# Fitting a minibinder to a DUF1320 protein

A phenylalanine, with its flat, oily ring, stands out on the mostly helical surface examined here. It belongs to the target, a DUF1320 domain-containing protein from Spirochaetota, possibly shown as a single domain.

Target sequence: MYCQINDLFNQMDSESLKRYAGEAEDTGDEYIGRVESAISKASAEIDGYLLVKYAVPLSVSEKIYPMVVKIAVDFALFNVVSRRGFGKEANEQIIFERYKNGIEYLKKISGFSEQGKNSASSGGLPLIKSPEKMFNDWRGF

Starting binder, 77 residues: SLSDEELLDLFYERAERAGEDDEAFAGFLAVAARALRRVGVSNPRFRRIMQEMFFYYAEKGDRARIDAMRAVLRASQ

Modelled complex:
């Protein structure tokens, strides 16, 4: 994990996090588990981009590590807020913009591109079948 | 013995099945470790298959399987 829940509390107060991650039947701190899940999802997505050029999980000694920590916080907050769908509030727009900026940074430093599907370095197509067909229940890649 | 390309074909096939049950996932990890030792983590096809699997389990929120894939990659370093 590139960040911890306290890093999120430094960006958004606990009442706001509880509002986004909470459910009506919660009796205490159950929302914490959902925030921790958002952090775990963020770390896995980041590793998916990084593994193109870097060992995952990323070593703290890498020059990009502080930026990856920042991106992990941005992604985790995006994951928490997007549970309810995005409204028109300014803070939600900022969270979405930071998420998009993080994606662009990760693509740049990892060399990720959709053209990587057509790499011939292994003597053929990157995958035998279309990623969309292979992983029918995934988002479109 | 399998060629590098045949091993990567097997790896792809096991990735496609990994979501079926725990045995299928364990089979995917075993082939991932074997492919990693043969072609290395820098192989573009190996990286692409692992990347897709990280994205897949991230979307599902399956922390245990994500951690298991991390462990395979870490053991080769």
């Amino acid at each position: 994990m590139y960040c911890q829940i306290n890093d999120l509390f430094n960006q958004m107060d606990s009442e706001s996090l509880k509002r986004y991650a909470g459910e009506a039947e919660d009796t205490g701190d159950e929302y914490i588990g959902r925030v921790e899940s958002a952090i775990s999802k963020a770390s896995a997505e980041i590793d998916g981009y990084l593994l193109v050029k870097y060992a995952v999980p990323l070593s703290v000694s890498e020059k990009i590590y502080p930026m990856v920590v920042k991106i992990a916080v941005d992604f985790a907050l995006f994951n928490v807020v997007s549970r309810r769908g995005f409204g028109k509030e300014a803070n939600e727009q900022i969270i979405f913009e930071r998420y998009k900026n993080g994606i662009e940074y990760l693509k740049k430093i990892s060399g990720f591109s959709e053209q990587g599907k057509n790499s011939a370095s292994s003597g053929g197509l990157p995958l035998i079948k279309s990623p969309e067909k292979m992983f029918n229940d995934w988002r479109g890649f | 013995s399998l060629s590098d390309e045949e091993l990567l074909d097997l790896f792809y096939e096991r990735a496609e099945r990994a979501g079926e049950d725990d045995e299928a996932f364990a089979g995917f990890l075993a082939v991932a470790a074997r492919a990693l030792r043969r072609v290395g983590v820098s192989n573009p096809r190996f990286r692409r298959i692992m990347q897709e699997m990280f994205f897949y389990y991230a979307e599902k929120g399956d922390r245990a399987r994500i951690d298991a894939m991390r462990a395979v990659l870490r053991a080769s370093q």

Every structure, and every gain, loss or lack of change, is estimated by computation rather than measured. Each step mutates the current lead, the best binder so far, and is compared with it. The starting design has no reliable bound position, so its contacts are unknown.

## Step 1

Problem: What happens when binder Arg47 goes to Trp in helix 3 and loop residue Gly61 to Tyr?

Solution: The variant is expected to be a weaker binder. It also lacks a reliable position, leaving the effect of the added rings unexplained.

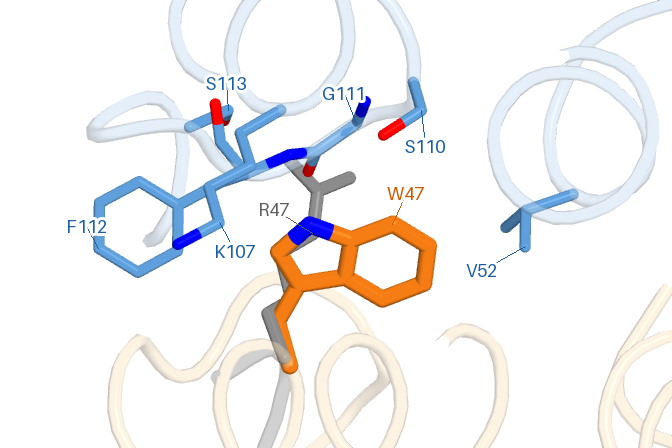
Arg47 to Trp near target Val52 and Phe112, with the old side chain gray, the new one orange and target residues blue. The close-ups each come from a single predicted structure, whose polar contacts are dashed; the text follows the consensus of the predictions, so the two can differ.

## Step 2

Problem: How does the binder respond to Glu16 to Lys, a charge reversal in helix 1, with Gln51 to Tyr in helix 3?

Solution: A weaker binder is expected. The model cannot place it, so no contact accounts for the result.

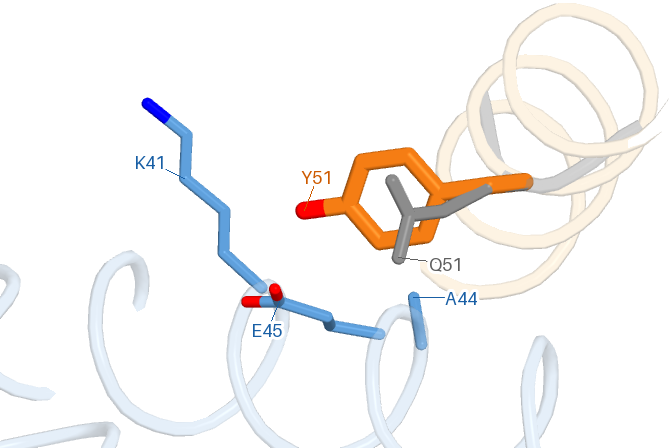
Gln51 to Tyr, with target Lys41, Ala44 and Glu45.

## Step 3

Problem: What if Glu16 to Lys comes instead with two enlargements, Ala15 to Ile in helix 1 and Phe55 to Trp in helix 3?

Solution: This combination is expected to bind more weakly, and its placement remains uncertain.

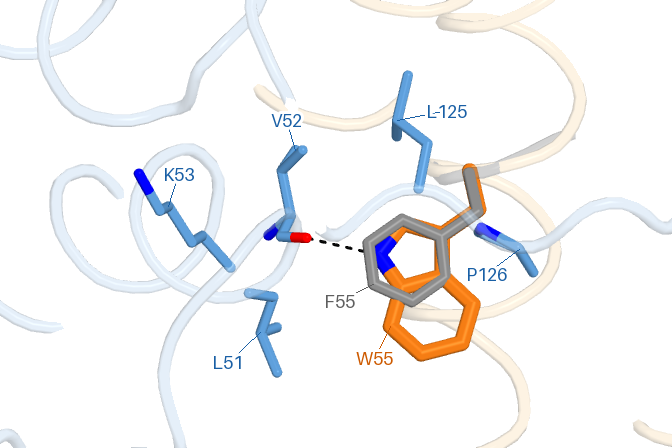
Phe55 to Trp, with target Leu51, Val52 and Leu125.

## Step 4

Problem: What comes of three conservative mutations in binder helix 3: Arg45 to Lys, Glu52 to Asp and Phe55 to Tyr?

Solution: The expected result is a weaker binder. Charges and ring are preserved, but no dependable interface appears.

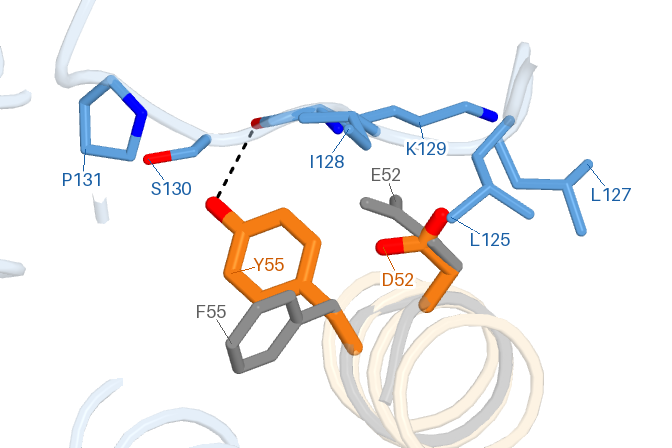
Phe55 to Tyr and Glu52 to Asp, with target Leu125, Leu127 and Ile128.

## Step 5

Problem: How do Phe54 to Tyr and Lys60 to Arg in helix 3 combine with Arg70 to Val and Leu73 to Tyr in helix 4?

Solution: Together they are expected to make a weaker binder, with no trustworthy contacts to show why.

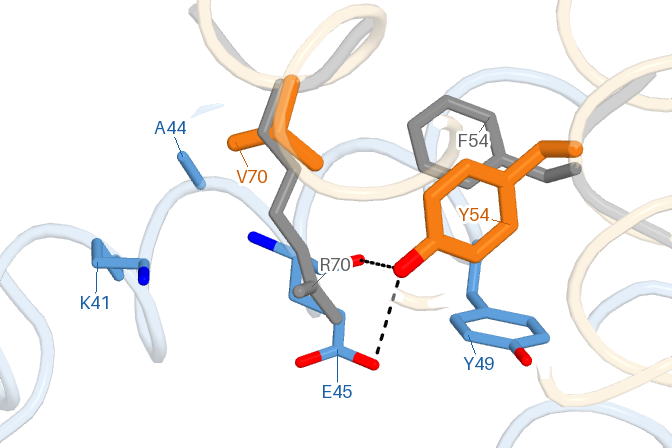
Phe54 to Tyr and Arg70 to Val, with target Ala44, Glu45 and Tyr49.

## Step 6

Problem: What follows from removing three binder charges through Glu16 to Phe, Arg48 to Gly and Arg70 to Leu?

Solution: Binding is expected to weaken. The greasier variant finds no settled place on the target.

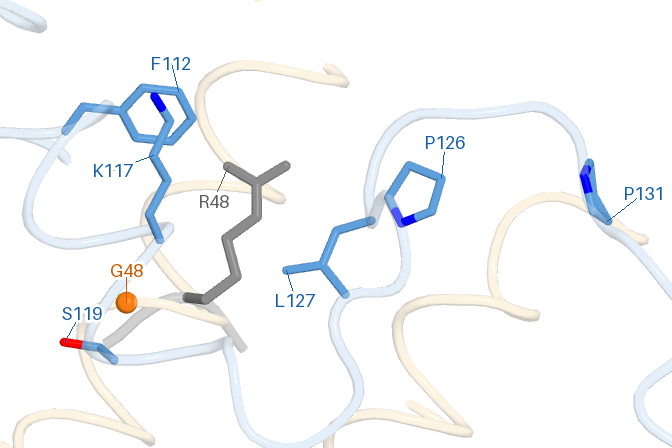
Arg48 to Gly, with target Phe112, Lys117 and Leu127.

## Step 7

Problem: What about Tyr12 to Glu in helix 1, alongside Gln51 to Val and Phe55 to His in helix 3?

Solution: This variant is expected to be a weaker binder. Its docking is too uncertain to suggest a cause.

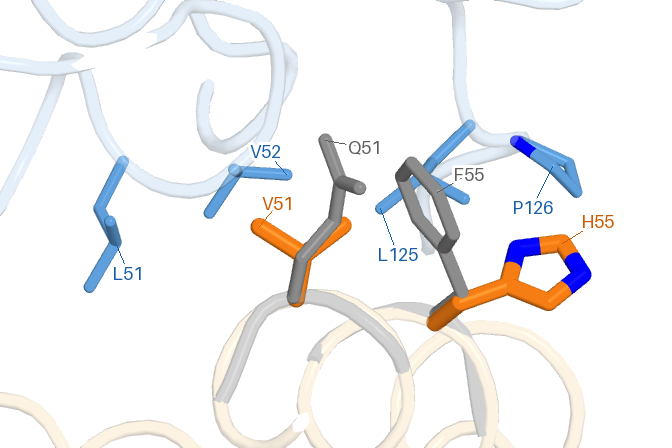
Gln51 to Val and Phe55 to His, with target Leu51, Val52 and Leu125.

## Step 8

Problem: How does the binder fare with four polar replacements: Glu16 to Ser, Glu52 to Arg, Gly61 to Ser and Leu73 to Lys?

Solution: It is expected to be weaker, again without a credible interface. The starting design remains the current lead.

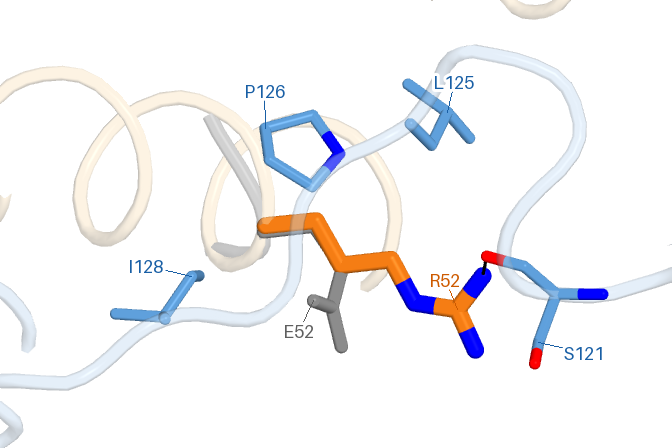
Glu52 to Arg, with target Ser121, Leu125 and Ile128.

## Step 9

Problem: What results from Phe55 to Ile in helix 3 together with Arg70 to Tyr in helix 4?

Solution: The variant is expected to be a stronger binder and becomes the current lead. It now has a defined position, with Ile55 against target Ala44 and Glu45. Tyr70 hydrogen-bonds to target Asp47 and rests against it, Val56 and Pro57. Tyrosine's pairing of ring and hydroxyl plausibly suits this partly polar patch, though the mutations share the credit.

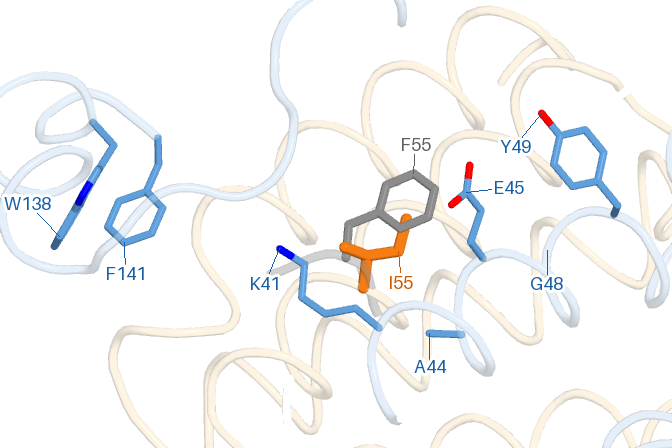
Phe55 to Ile, with target Ala44, Glu45, Gly48 and Tyr49.

## Step 10

Problem: Binder Glu13 has no steady target contact, while loop residue Val41 lies against target Leu51 and Val52. What do Glu13 to Ala and Val41 to Ile do?

Solution: A weaker binder is expected. Neither new residue holds a contact, and the binder shifts. Its Phe54 and Gln51 gain packing, but Arg47 and Gln51 lose hydrogen bonds to the target backbone, perhaps an unfavorable trade.

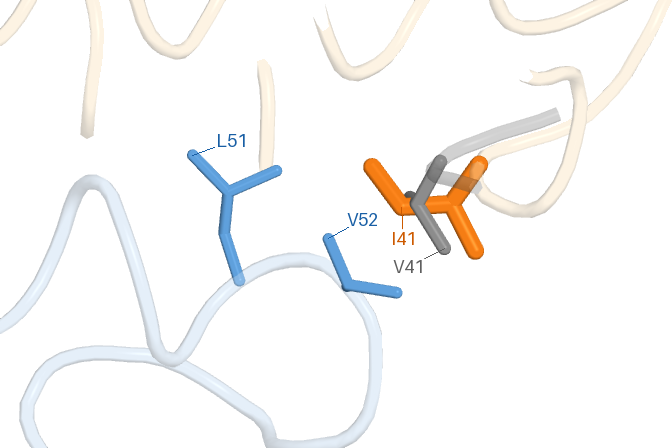
Val41 to Ile, with target Leu51 and Val52.

## Step 11

Problem: Binder Tyr12 touches target Leu127, and Gln51 hydrogen-bonds to the backbone of target Glu45 while lying over Gly48. Binder Glu52 and Ala68 make no lasting contact. What about Tyr12 to Arg, Gln51 to Arg, Glu52 to Asn and Ala68 to Glu?

Solution: The variant is expected to be a far weaker binder and can no longer be placed reliably. Long, charged arginines may fit poorly at the two contact positions.

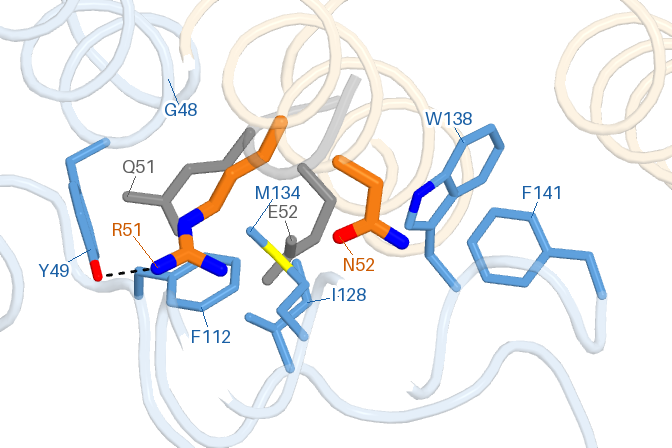
Gln51 to Arg and Glu52 to Asn, with target Gly48, Tyr49 and Phe112.

## Step 12

Problem: Binder Val41 meets target Leu51 and Val52. Binder Arg47 hydrogen-bonds to the backbone of target Gly48 and leans on Val52 and Phe112. What follows from Val41 to Gln and Arg47 to Leu?

Solution: Binding is expected to be weaker. Gln41 only grazes target Leu51 and Tyr54, while Leu47 sits against target Leu51 and Val52. The binder moves, and Ile55 leaves target Ala44 and Glu45. Leucine's side chain cannot hydrogen-bond as arginine's can, which may contribute.

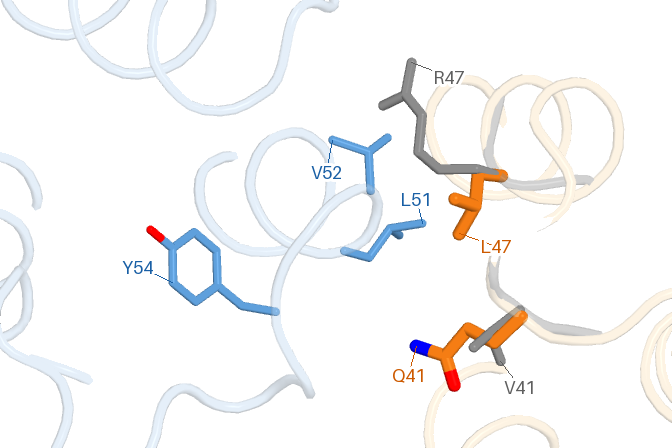
Arg47 to Leu and Val41 to Gln, with target Leu51, Val52 and Tyr54.

## Step 13

Problem: Binder Val41 touches target Leu51 and Val52, binder Gln51 meets target Glu45 and Gly48, and binder Met53 and Tyr56 have no steady partner. What comes of Val41 to Thr, Gln51 to Gly, Met53 to Leu and Tyr56 to Ser?

Solution: This design is expected to be a far stronger binder and takes over as the current lead. Gly51 just brushes target Gly48 and Leu51, and the other new residues make no steady contact. The binder repositions: Arg48 and Glu52 replace Arg47 against target Phe112, and Met50 reaches target Leu51. Removing the side chain at binder position 51 may let helix 3 settle closer, but no variant isolates that mutation.

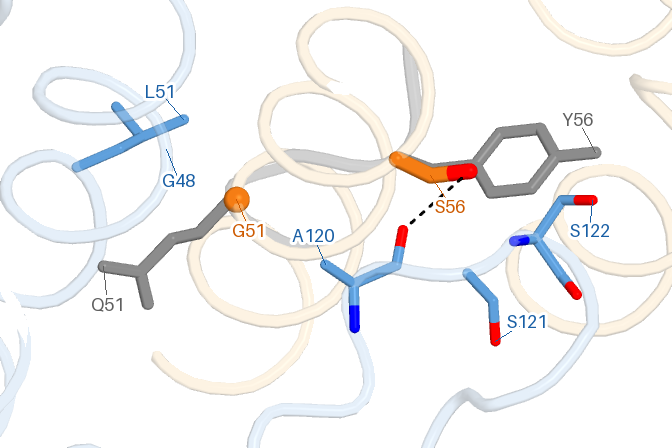
Tyr56 to Ser and Gln51 to Gly, with target Gly48, Leu51 and Ser121.

## Step 14

Problem: Binder Glu59, in helix 3, sits near the like-charged target Glu45, while binder Leu10 and Met69 have no regular contact. What do Leu10 to Gly, Glu59 to Leu and Met69 to Leu bring?

Solution: A stronger binder is expected, and it becomes the current lead. Leu59 nestles against target Met134, although a shift takes binder Met50 off target Leu51. Gly10 and Leu69 stay out of steady contact. Exchanging charge repulsion for hydrophobic packing is the likeliest reason, though it is not tested alone.

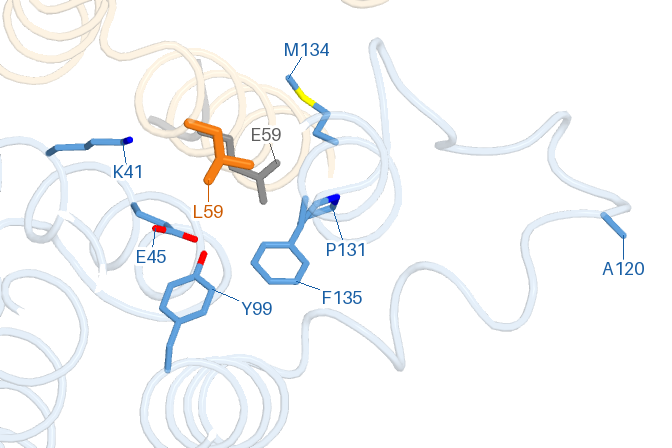
Glu59 to Leu, with target Lys41, Glu45 and Met134.

## Step 15

Problem: Binder Arg47 now hydrogen-bonds to the backbone of target Leu51 and Tyr54 and touches Leu51 and Val52. Binder Gly51 skims target Gly48 and Leu51, Phe54 covers both, and Glu52 meets target Phe112. What about Arg47 to Trp, Gly51 to Ile, Glu52 to His and Phe54 to Ser?

Solution: The variant is expected to be a far weaker binder, with no dependable placement. Lost hydrogen bonds, crowding at binder position 51 and the missing Phe54 ring could each contribute.

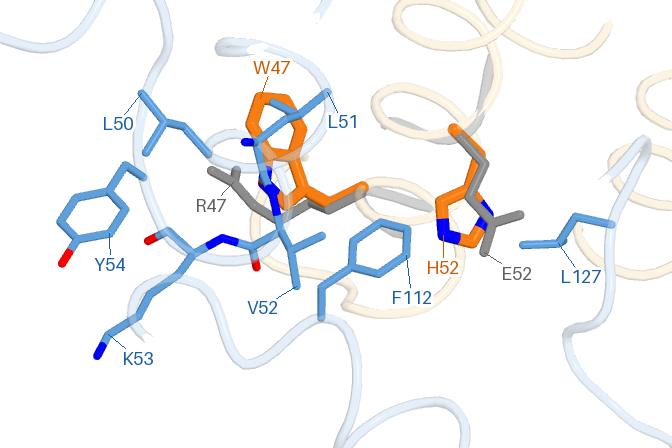
Arg47 to Trp and Glu52 to His, with target Leu51, Val52, Tyr54 and Phe112.

## Step 16

Problem: Binder Leu73, in helix 4, rests on target Leu51, while binder Ala15 and Gly27 lack steady contacts. How do Ala15 to Lys, Gly27 to Glu and Leu73 to Arg fare?

Solution: Much weaker binding is expected. Arg73 only skims target Leu51, Tyr54, Ala55 and Val56, Lys15 grazes target Met134, and Glu27 has no steady partner. The binder shifts, pulling Leu59 off target Met134. Charged side chains probably suit these nonpolar spots poorly.

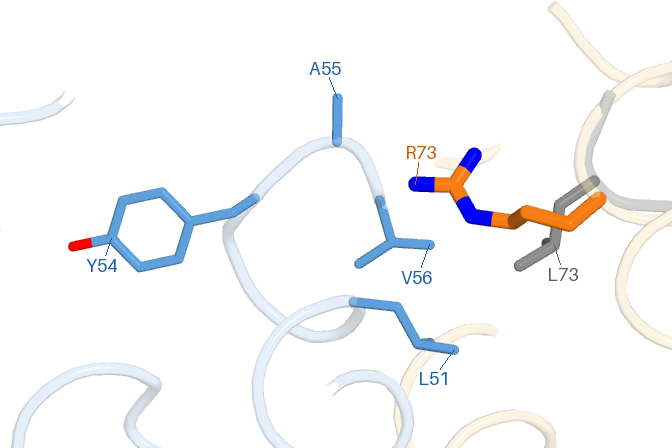
Leu73 to Arg, with target Leu51, Tyr54, Ala55 and Val56.

## Step 17

Problem: Binder Ile55 lies against target Gly48, Tyr49 and Phe112, and binder Leu59 against target Met134. What happens with Ile55 to Phe and Leu59 to Arg?

Solution: The pair is expected to give a far weaker binder. Phe55 keeps those partners and adds target Glu45, but Arg59 leaves target Met134 and grazes the positively charged target Lys41. As the binder shifts, Arg48 loses its hydrogen bond to the backbone of target Phe112. The lost packing, the bulkier ring or both may be responsible.

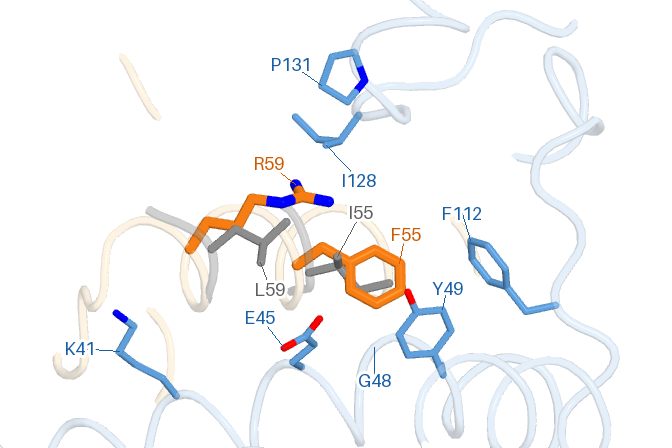
Ile55 to Phe and Leu59 to Arg, with target Lys41, Glu45, Tyr49 and Phe112.

## What the target wants

The best design carries the mutations of steps 9, 13 and 14. It is expected to be a far stronger binder than the start, and its interface is predicted with confidence.

Final sequence: SLSDEELLDGFYERAERAGEDDEAFAGFLAVAARALRRVGTSNPRFRRIMGELFISYALKGDRARIDALYAVLRASQ

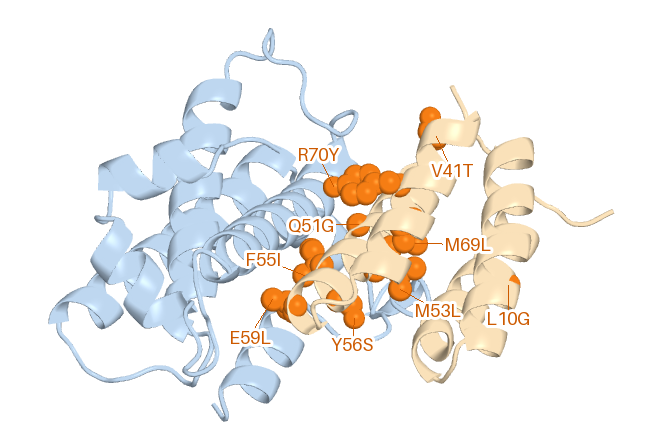
The final complex, with the target pale blue, the binder pale orange and side chains that differ from the start as orange spheres.

The predictions favor an interface carried by binder helices 3 and 4. Nonpolar side chains do most of the packing: Phe54 on target Gly48 and Leu51, Ile55 on target Gly48, Tyr49 and Phe112, Leu59 on target Met134, and Leu73 on target Leu51. Binder Ala58 and Ile66 cover target Ala44, and Tyr12 reaches target Leu125 from helix 1.

Hydrogen-bond donors complete the fit. Binder Arg47 bonds to the backbone of target Leu51 and Tyr54, and Tyr70 to target Asp47. Binder Arg48 bonds to the backbone of target Phe112 and, with Glu52, packs against that residue.

The predictions lean against bulk at binder position 51, aromatic rings at 55, charges at 59 and 73, and replacing Arg47 with a nonpolar residue. Because every step combines mutations, these preferences remain inferences.